# A nanobody against the S1 motif domain of bS1c

A loop glutamate stood out at this site, its charged side chain bordering a patch of leucines, isoleucine and valine. The target was the S1 motif domain of small ribosomal subunit protein bS1c from Porphyra purpurea.

Target sequence: DSLLDVRIKGFNKGGMIVNLEGISGFVPNSHLNNFSKNTSSTNKFIKLKLLNVEEKSNNLILSHR

Starting nanobody: QVQLQESGGGLVQPGGSLRLSCAASGSIYSIYAEGWYRQVPGKERELVATIFHHGGEVFADSARGRFTISRGNAKNTVYLQMNNLKPEDTAVYYCWSLTHHDGPEHTWGQGTQVTVSS

Co-folded model of the target and the binder:
Amino acid sequence: DSLLDVRIKGFNKGGMIVNLEGISGFVPNSHLNNFSKNTSSTNKFIKLKLLNVEEKSNNLILSHR
Amino acid sequence: QVQLQESGGGLVQPGGSLRLSCAASGSIYSIYAEGWYRQVPGKERELVATIFHHGGEVFADSARGRFTISRGNAKNTVYLQMNNLKPEDTAVYYCWSLTHHDGPEHTWGQGTQVTVSS
């Protein structure tokens, strides 16, 4: 049950944009259970599970559930 | 637990080349991504290159065109080939991996010094 500590970069209509050690990542809205989006979260760290690496974009896909 | 060991650092003249190696050992089920980072004292560690399990590669602007990243024939080994080295490439280089071992985790190596000087 390892969680990764990732930096919040911002939000778009589809979810939350994050960064793990310079590598970009994304948390879809459906996986943001109980998380309130707001600009005060930017640059704070959040613990997330890794779901996958998206081949086309080389983007981490993560979950807060 | 995964352990990473870098090798291949050293002193090289400007314009020269070095190949860094990173060997992973321990309980590794699979690797999501592997990368190289570098750090100059007093500055934040910065990404140099990443290779993903699916073959995708990402390079920092400073490395693009001069460095390549690859996996060795042996499992759990990754290389950073650095060509046309410049004094500003002087740093401690760290291997990093994002692996699956009873859930995702990431690990840093201990670092290897690269010095580019006349």
């Amino acid at each position: 049950d390892s969680l990764l500590d990732v930096r919040i970069k911002g939000f778009n209509k589809g979810g939350m944009i994050v960064n793990l050690e310079g590598i970009s990542g994304f948390v879809p809205n459906s996986h943001l259970n109980n998380f309130s989006k707001n600009t005060s979260s930017t640059n704070k760290f959040i613990k997330l599970k890794l779901l996958n690496v998206e081949e086309k974009s080389n983007n981490l896909i993560l979950s807060h559930r | 637990q995964v352990q990473l060991q870098e090798s291949g650092g050293g002193l090289v003249q400007p314009g020269g080349s070095l190949r860094l190696s990173c060997a992973a050992s321990g309980s590794i089920y699979s690797i999501y991504a592997e990368g190289w980072y570098r750090q100059v004292p007093g500055k934040e560690r910065e990404l140099v290159a990443t290779i993903f399990h699916h073959g995708g590669e990402v390079f920092a602007d400073s490395a693009r065109g001069r460095f390549t990243i690859s996996r060795g024939n042996a499992k759990n080994t990754v290389y950073l080939q650095m060509n046309n080295l410049k004094p500003e490439d002087t740093a401690v280089y760290y291997c990093w991996s994002l692996t699956h071992h009873d859930g995702p985790e990431h690990t840093w190596g201990q670092g290897t010094q690269v010095t580019v000087s006349s």

All structures and binding effects came from computer models, not from measurements. Residues are numbered sequentially along each chain, without an antibody scheme. Every replacement was made in the nanobody and judged against the current lead, initially the starting design.

## Step 1: W96T, D102N

In CDR3, Trp96 lay against the target's Leu20, Glu21 and Ile23, while Asp102 grazed Asp1 and Ser2. The pair was predicted to impair binding, and no reliable pose emerged. Losing the broad indole surface may have contributed.

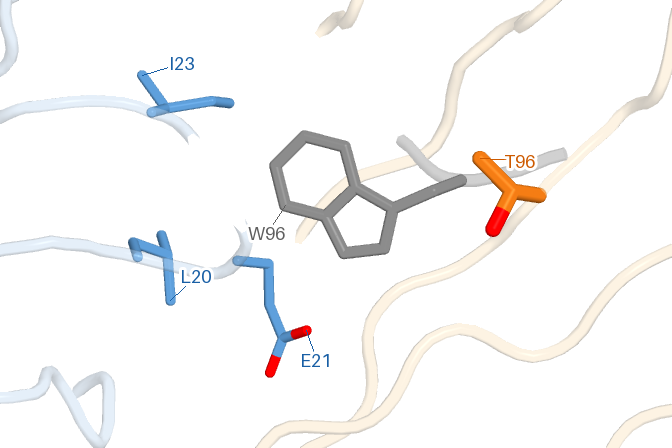
W96T beside target Leu20, Glu21 and Ile23, with the old side chain gray, the new one orange and target residues blue. In every panel, a dashed line is a polar contact in that particular model; a bond that most other predictions lack is treated as absent in the text.

## Step 2: W96I, D102S

The same two positions, facing the target's Leu20–Ile23 stretch and N-terminus, became isoleucine and serine. Predicted affinity hardly moved, and the lead stayed. Ile96 reached only Glu21, and Ser102 made no lasting contact. The pose differed, so this did not show that isoleucine could fill tryptophan's role.

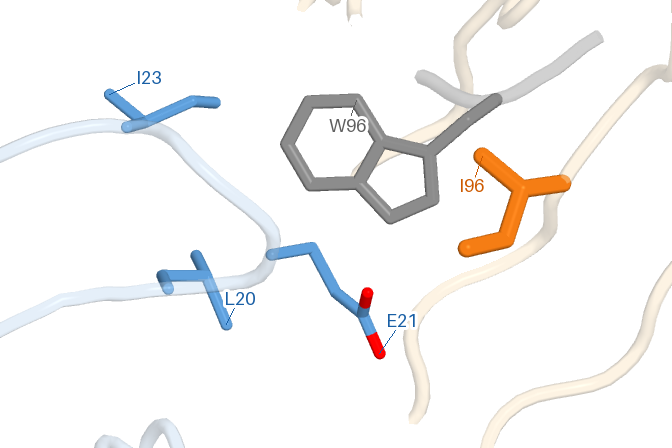
W96I with target Leu20, Glu21 and Ile23.

## Step 3: Y32R, G103E

Tyr32 of CDR1 covered the target's Leu50 and Val53, and Gly103 of CDR3 brushed Ser2. These replacements were expected to hurt. The complex could not be modelled confidently, perhaps because arginine put a charge against hydrophobic side chains.

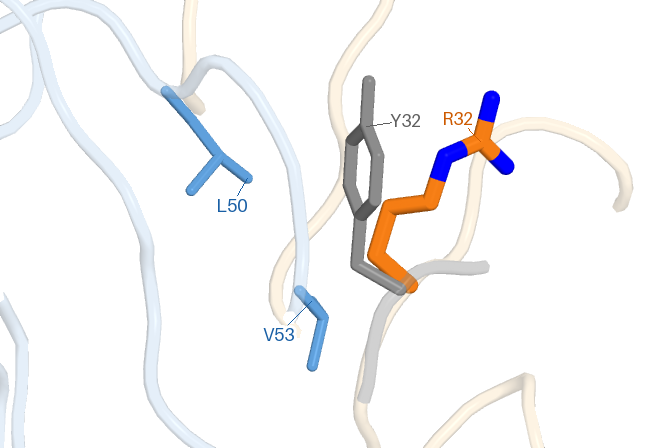
Y32R, overlaid on the earlier design's pose, near target Leu50 and Val53.

## Step 4: L98I, P104L

CDR3's Leu98 nestled against target Leu4, Leu20 and Leu50. Pro104 met Ser2, Leu4 and Leu50, its backbone hydrogen-bonding to Ser2. Predicted affinity decreased sharply, with no dependable pose. Both newcomers were hydrophobic, suggesting that side-chain shape or proline's rigidity mattered.

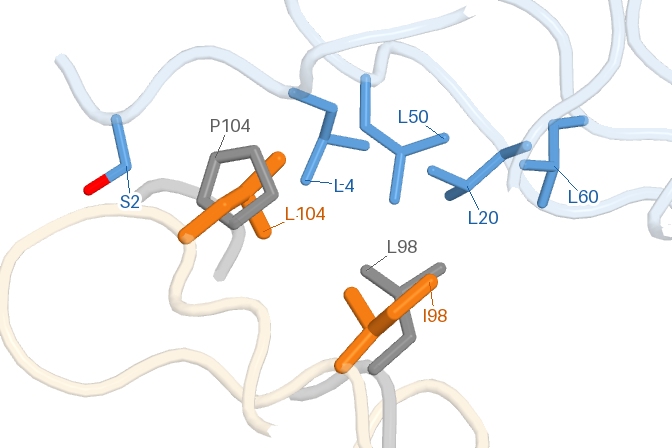
P104L and L98I among target Ser2, Leu4, Leu20, Leu50 and Leu60.

## Step 5: T50V, W96F, H106F

Thr50 of CDR2 skimmed the target's Ile23, Trp96 spanned Leu20, Glu21 and Ile23, and CDR3's His106 rested on Glu21. The trio was expected to reduce affinity, and its placement was uncertain. Removing polar ring nitrogens near the glutamate was one possible cause.

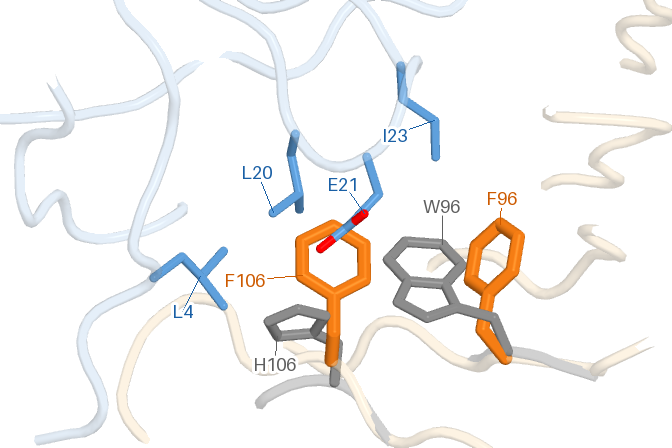
H106F and W96F, overlaid on the earlier pose, with target Leu4, Leu20, Glu21 and Ile23.

## Step 6: A33V

Ala33 of CDR1 had no persistent contact with the target. Valine was predicted to improve binding, and this design became the current lead. Val33 reached the target's Ile23, and the nanobody's Thr50 now settled against it too. The two extra methyl groups probably filled a gap beside that hydrophobic side chain.

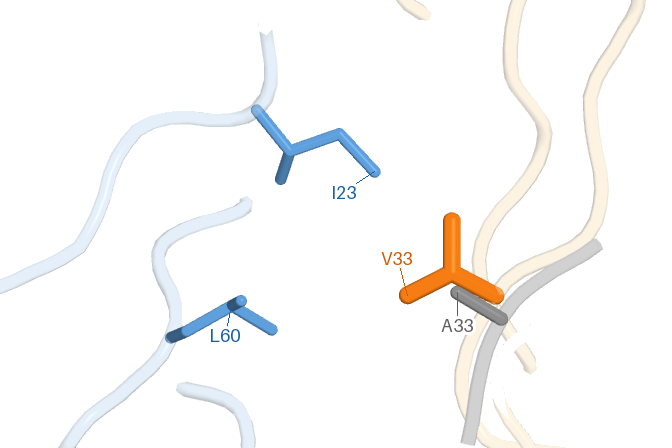
A33V near target Ile23 and Leu60.

## Step 7: G56A, E57D, W96Y

CDR2's Gly56 and Glu57 lightly touched the target's Asn58, while Trp96 covered Leu20, Glu21 and Ile23. Predicted affinity decreased, and the variant was dropped. Ala56 and Asp57 remained peripheral, and Tyr96 kept only Glu21. Val33 and Phe52 lost target Ile23, and His54 lost a hydrogen bond to the Glu55 backbone. Thinner packing around Ile23 was a plausible explanation.

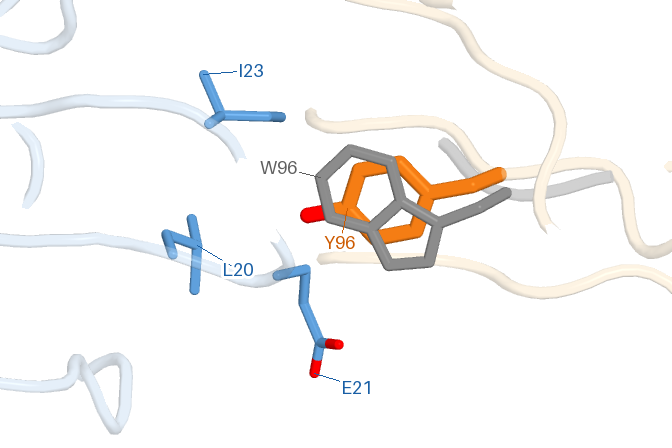
W96Y against target Leu20, Glu21 and Ile23.

## Step 8: W96I, L98Y, P104L

Between them, Trp96, Leu98 and Pro104 contacted the target's Ser2, Leu4, Leu20, Glu21, Ile23, Leu50 and Leu60. Replacing all three was predicted to impair binding severely. No convincing pose remained, probably because so much of the hydrophobic contact surface changed at once.

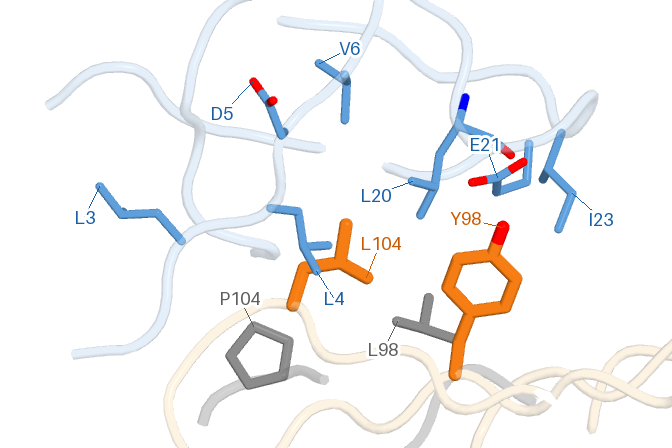
L98Y and P104L, overlaid on the earlier pose, near target Leu4, Leu20, Glu21 and Ile23.

## Step 9: V58S, G103S, E105G

CDR2's Val58 leaned on the target's Asn58, while Gly103 and Glu105 grazed Ser2 and Leu4, respectively. Binding was expected to stay about the same, so the lead was retained. The Ser103 backbone hydrogen-bonded to Ser2, and Gly105 stayed marginal. However, Ser58 disengaged, Val33 left Ile23, and Pro104 left Ser2 and Leu4. Gains and losses may have cancelled.

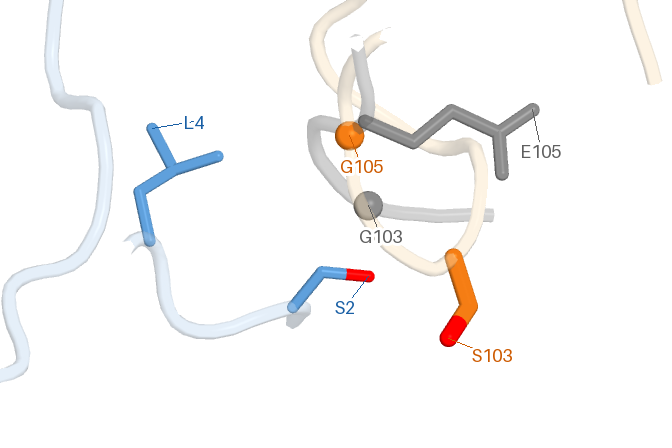
E105G and G103S beside target Ser2 and Leu4.

## Step 10: Y32W, L98Y, G103S

Tyr32 lay over target Leu50 and Val53, Leu98 sat among four target leucines, and Gly103 skimmed Ser2. A large drop in affinity was predicted, without a trustworthy pose. Two bulkier aromatics may have crowded the surface around Leu50.

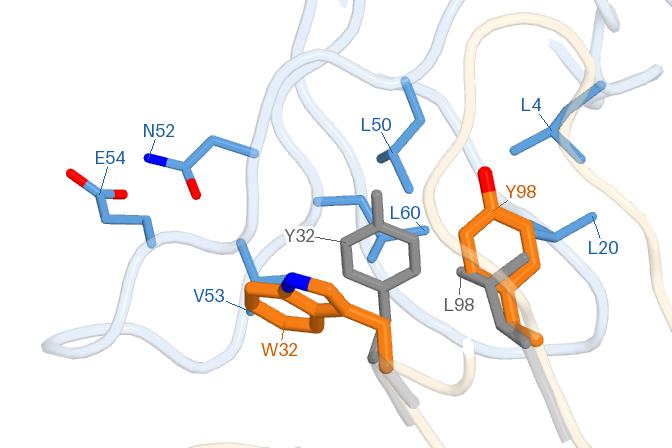
L98Y and Y32W, overlaid on the earlier pose, with target residues including Leu4, Leu20, Leu50, Val53 and Leu60.

## Step 11: F52N, G56N

In CDR2, Phe52 contacted the target's Ile23, Val53 and Asn58, whereas Gly56 only brushed Asn58. The two asparagines were expected to enhance affinity and were carried forward with Val33.

Asn52 hydrogen-bonded to Asn58 and the Glu55 backbone. Asn56 bonded to Asn58 and the backbones of Glu55 and Lys56, and also lay against Lys56. Thr50 gained a bond to Asn58, Val58 reached Ser57, and Val33 switched from Ile23 to Val53, while His54 gave up two hydrogen bonds. Amides both donate and accept hydrogen bonds, which probably suited this polar target loop, though neither replacement was tested alone.

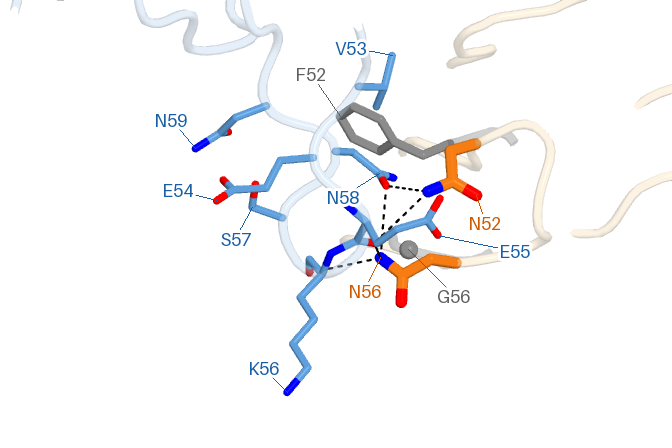
F52N and G56N along the target stretch from Val53 to Asn59.

## Step 12: D102Y

The backbone of Asp102 formed a hydrogen bond with the target's Ser2. With tyrosine, predicted affinity was essentially unchanged, and the lead held. Tyr102 merely grazed Asp1 and Ser2, suggesting that this edge contact contributed little.

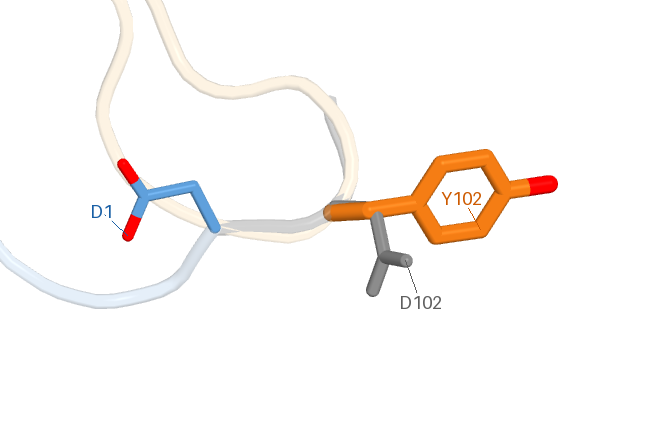
D102Y beside target Asp1.

## Step 13: T50H

Thr50 touched the target's Ile23 and hydrogen-bonded to Asn58. Histidine was expected to hurt substantially. It kept both interactions, and Val33 regained Ile23, but Asn56 lost its bond to the Glu55 backbone, Val58 left Ser57, and Leu98 left Leu60. The larger ring probably pushed neighbouring contacts out of place.

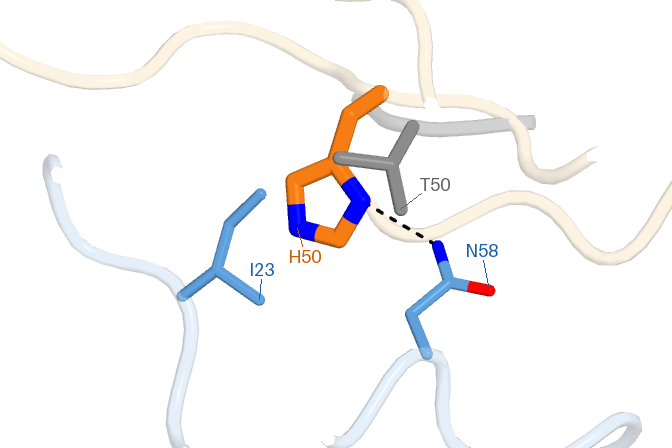
T50H with target Ile23 and Asn58.

## Step 14: L98W, P104H, H106W

Leu98 met target Leu4, Leu50 and Leu60, Pro104 met Ser2, Leu4 and Leu50, and His106 met Leu20 and Glu21. Predicted affinity fell steeply, and the model found no secure pose. Three larger rings were perhaps too much for the leucine patch.

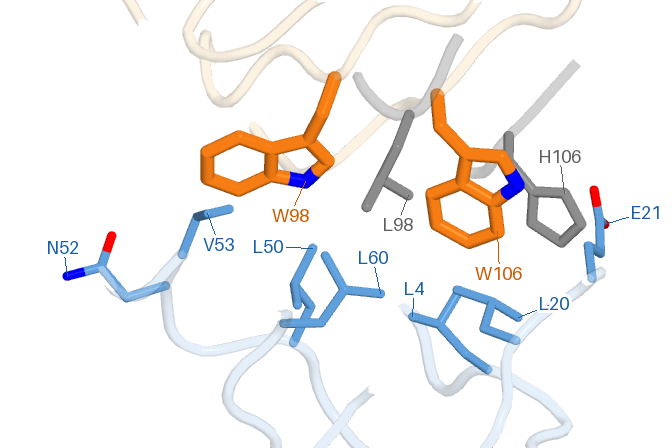
L98W and H106W near target residues including Leu4, Leu20, Glu21, Leu50 and Leu60.

## Step 15: Y32D, H54N, D102Y

Tyr32 covered target Leu50 and Val53, CDR2's His54 lay against and hydrogen-bonded to Glu55, and Asp102 bonded to Ser2. This set was predicted to impair binding greatly. Asp32 and Tyr102 scarcely reached their partners, and Asn54 kept only the hydrogen bond, although the nanobody's His100 picked up Leu50. Since D102Y alone had been neutral, lost packing at position 32, 54 or both was the likelier cause.

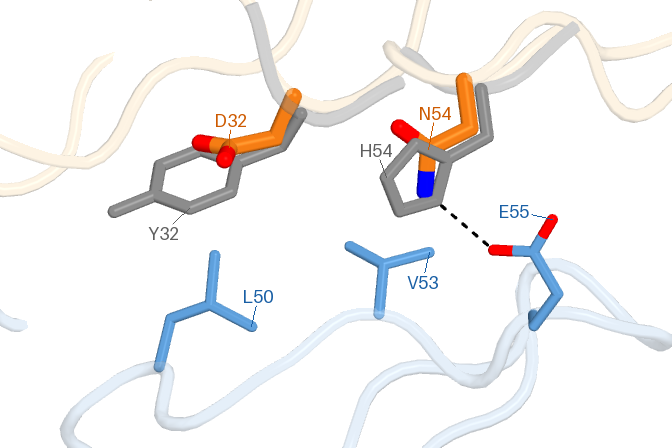
Y32D and H54N with target Leu50, Val53 and Glu55.

## Step 16: H53G, E57P, V58T

Within CDR2, His53 had no stable target contact, Glu57 grazed the target's Asn58, and Val58 rested on Ser57 and Asn58. Predicted affinity increased, making this the current lead. The three new residues engaged the target much as the old ones had. Val33 returned from Val53 to Ile23, while Asn56 lost its packing on Lys56 and one bond to Asn58. These contacts did not explain the gain; glycine and proline may have favored a suitable loop shape.

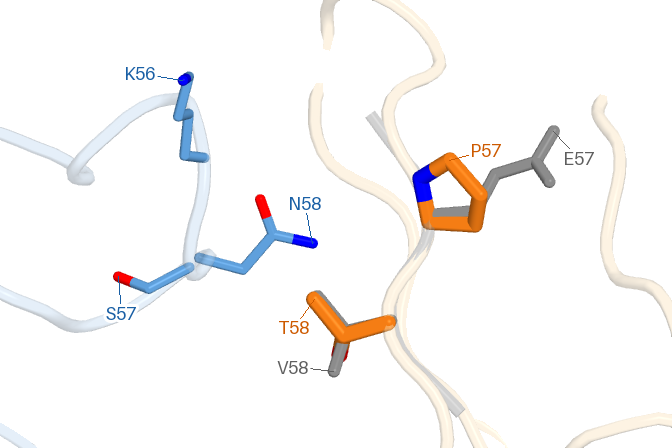
V58T and E57P near target Lys56, Ser57 and Asn58.

## The final design

The best design combined A33V, F52N, H53G, G56N, E57P and V58T. Its interface was modelled confidently, and its predicted binding far exceeded that of the start.

Final nanobody: QVQLQESGGGLVQPGGSLRLSCAASGSIYSIYVEGWYRQVPGKERELVATINGHGNPTFADSARGRFTISRGNAKNTVYLQMNNLKPEDTAVYYCWSLTHHDGPEHTWGQGTQVTVSS

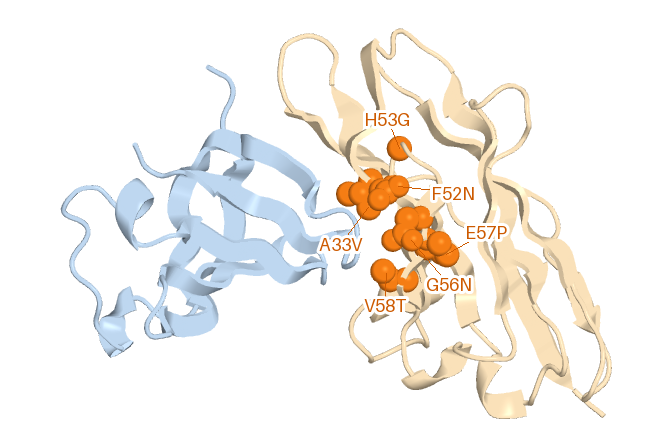
The final complex, with the target pale blue, the nanobody pale orange and side chains differing from the start as orange spheres.

## What the target wanted

On the target's hydrophobic strands, the predictions favored close-fitting side chains: Tyr32 over Leu50 and Val53, Val33 at Ile23, and Leu98 and Pro104 around Leu4. Trp96 bridged Leu20, Glu21 and Ile23, while the framework's Tyr37 and Trp108 flanked Glu21, with Tyr37 hydrogen-bonding to its backbone.

Along the target's Glu55–Asn58 stretch, they favored hydrogen-bonding partners: a small Thr50, amides at 52 and 56, and His54, accompanied by Gly53, Pro57 and Thr58. Position 102 appeared tolerant.

The predictions argued against histidine at 50, charge at 32, smaller rings at 96, and reshaping or enlarging 98 and 104. Only the first was tested in isolation; the other cautions came from combined replacements.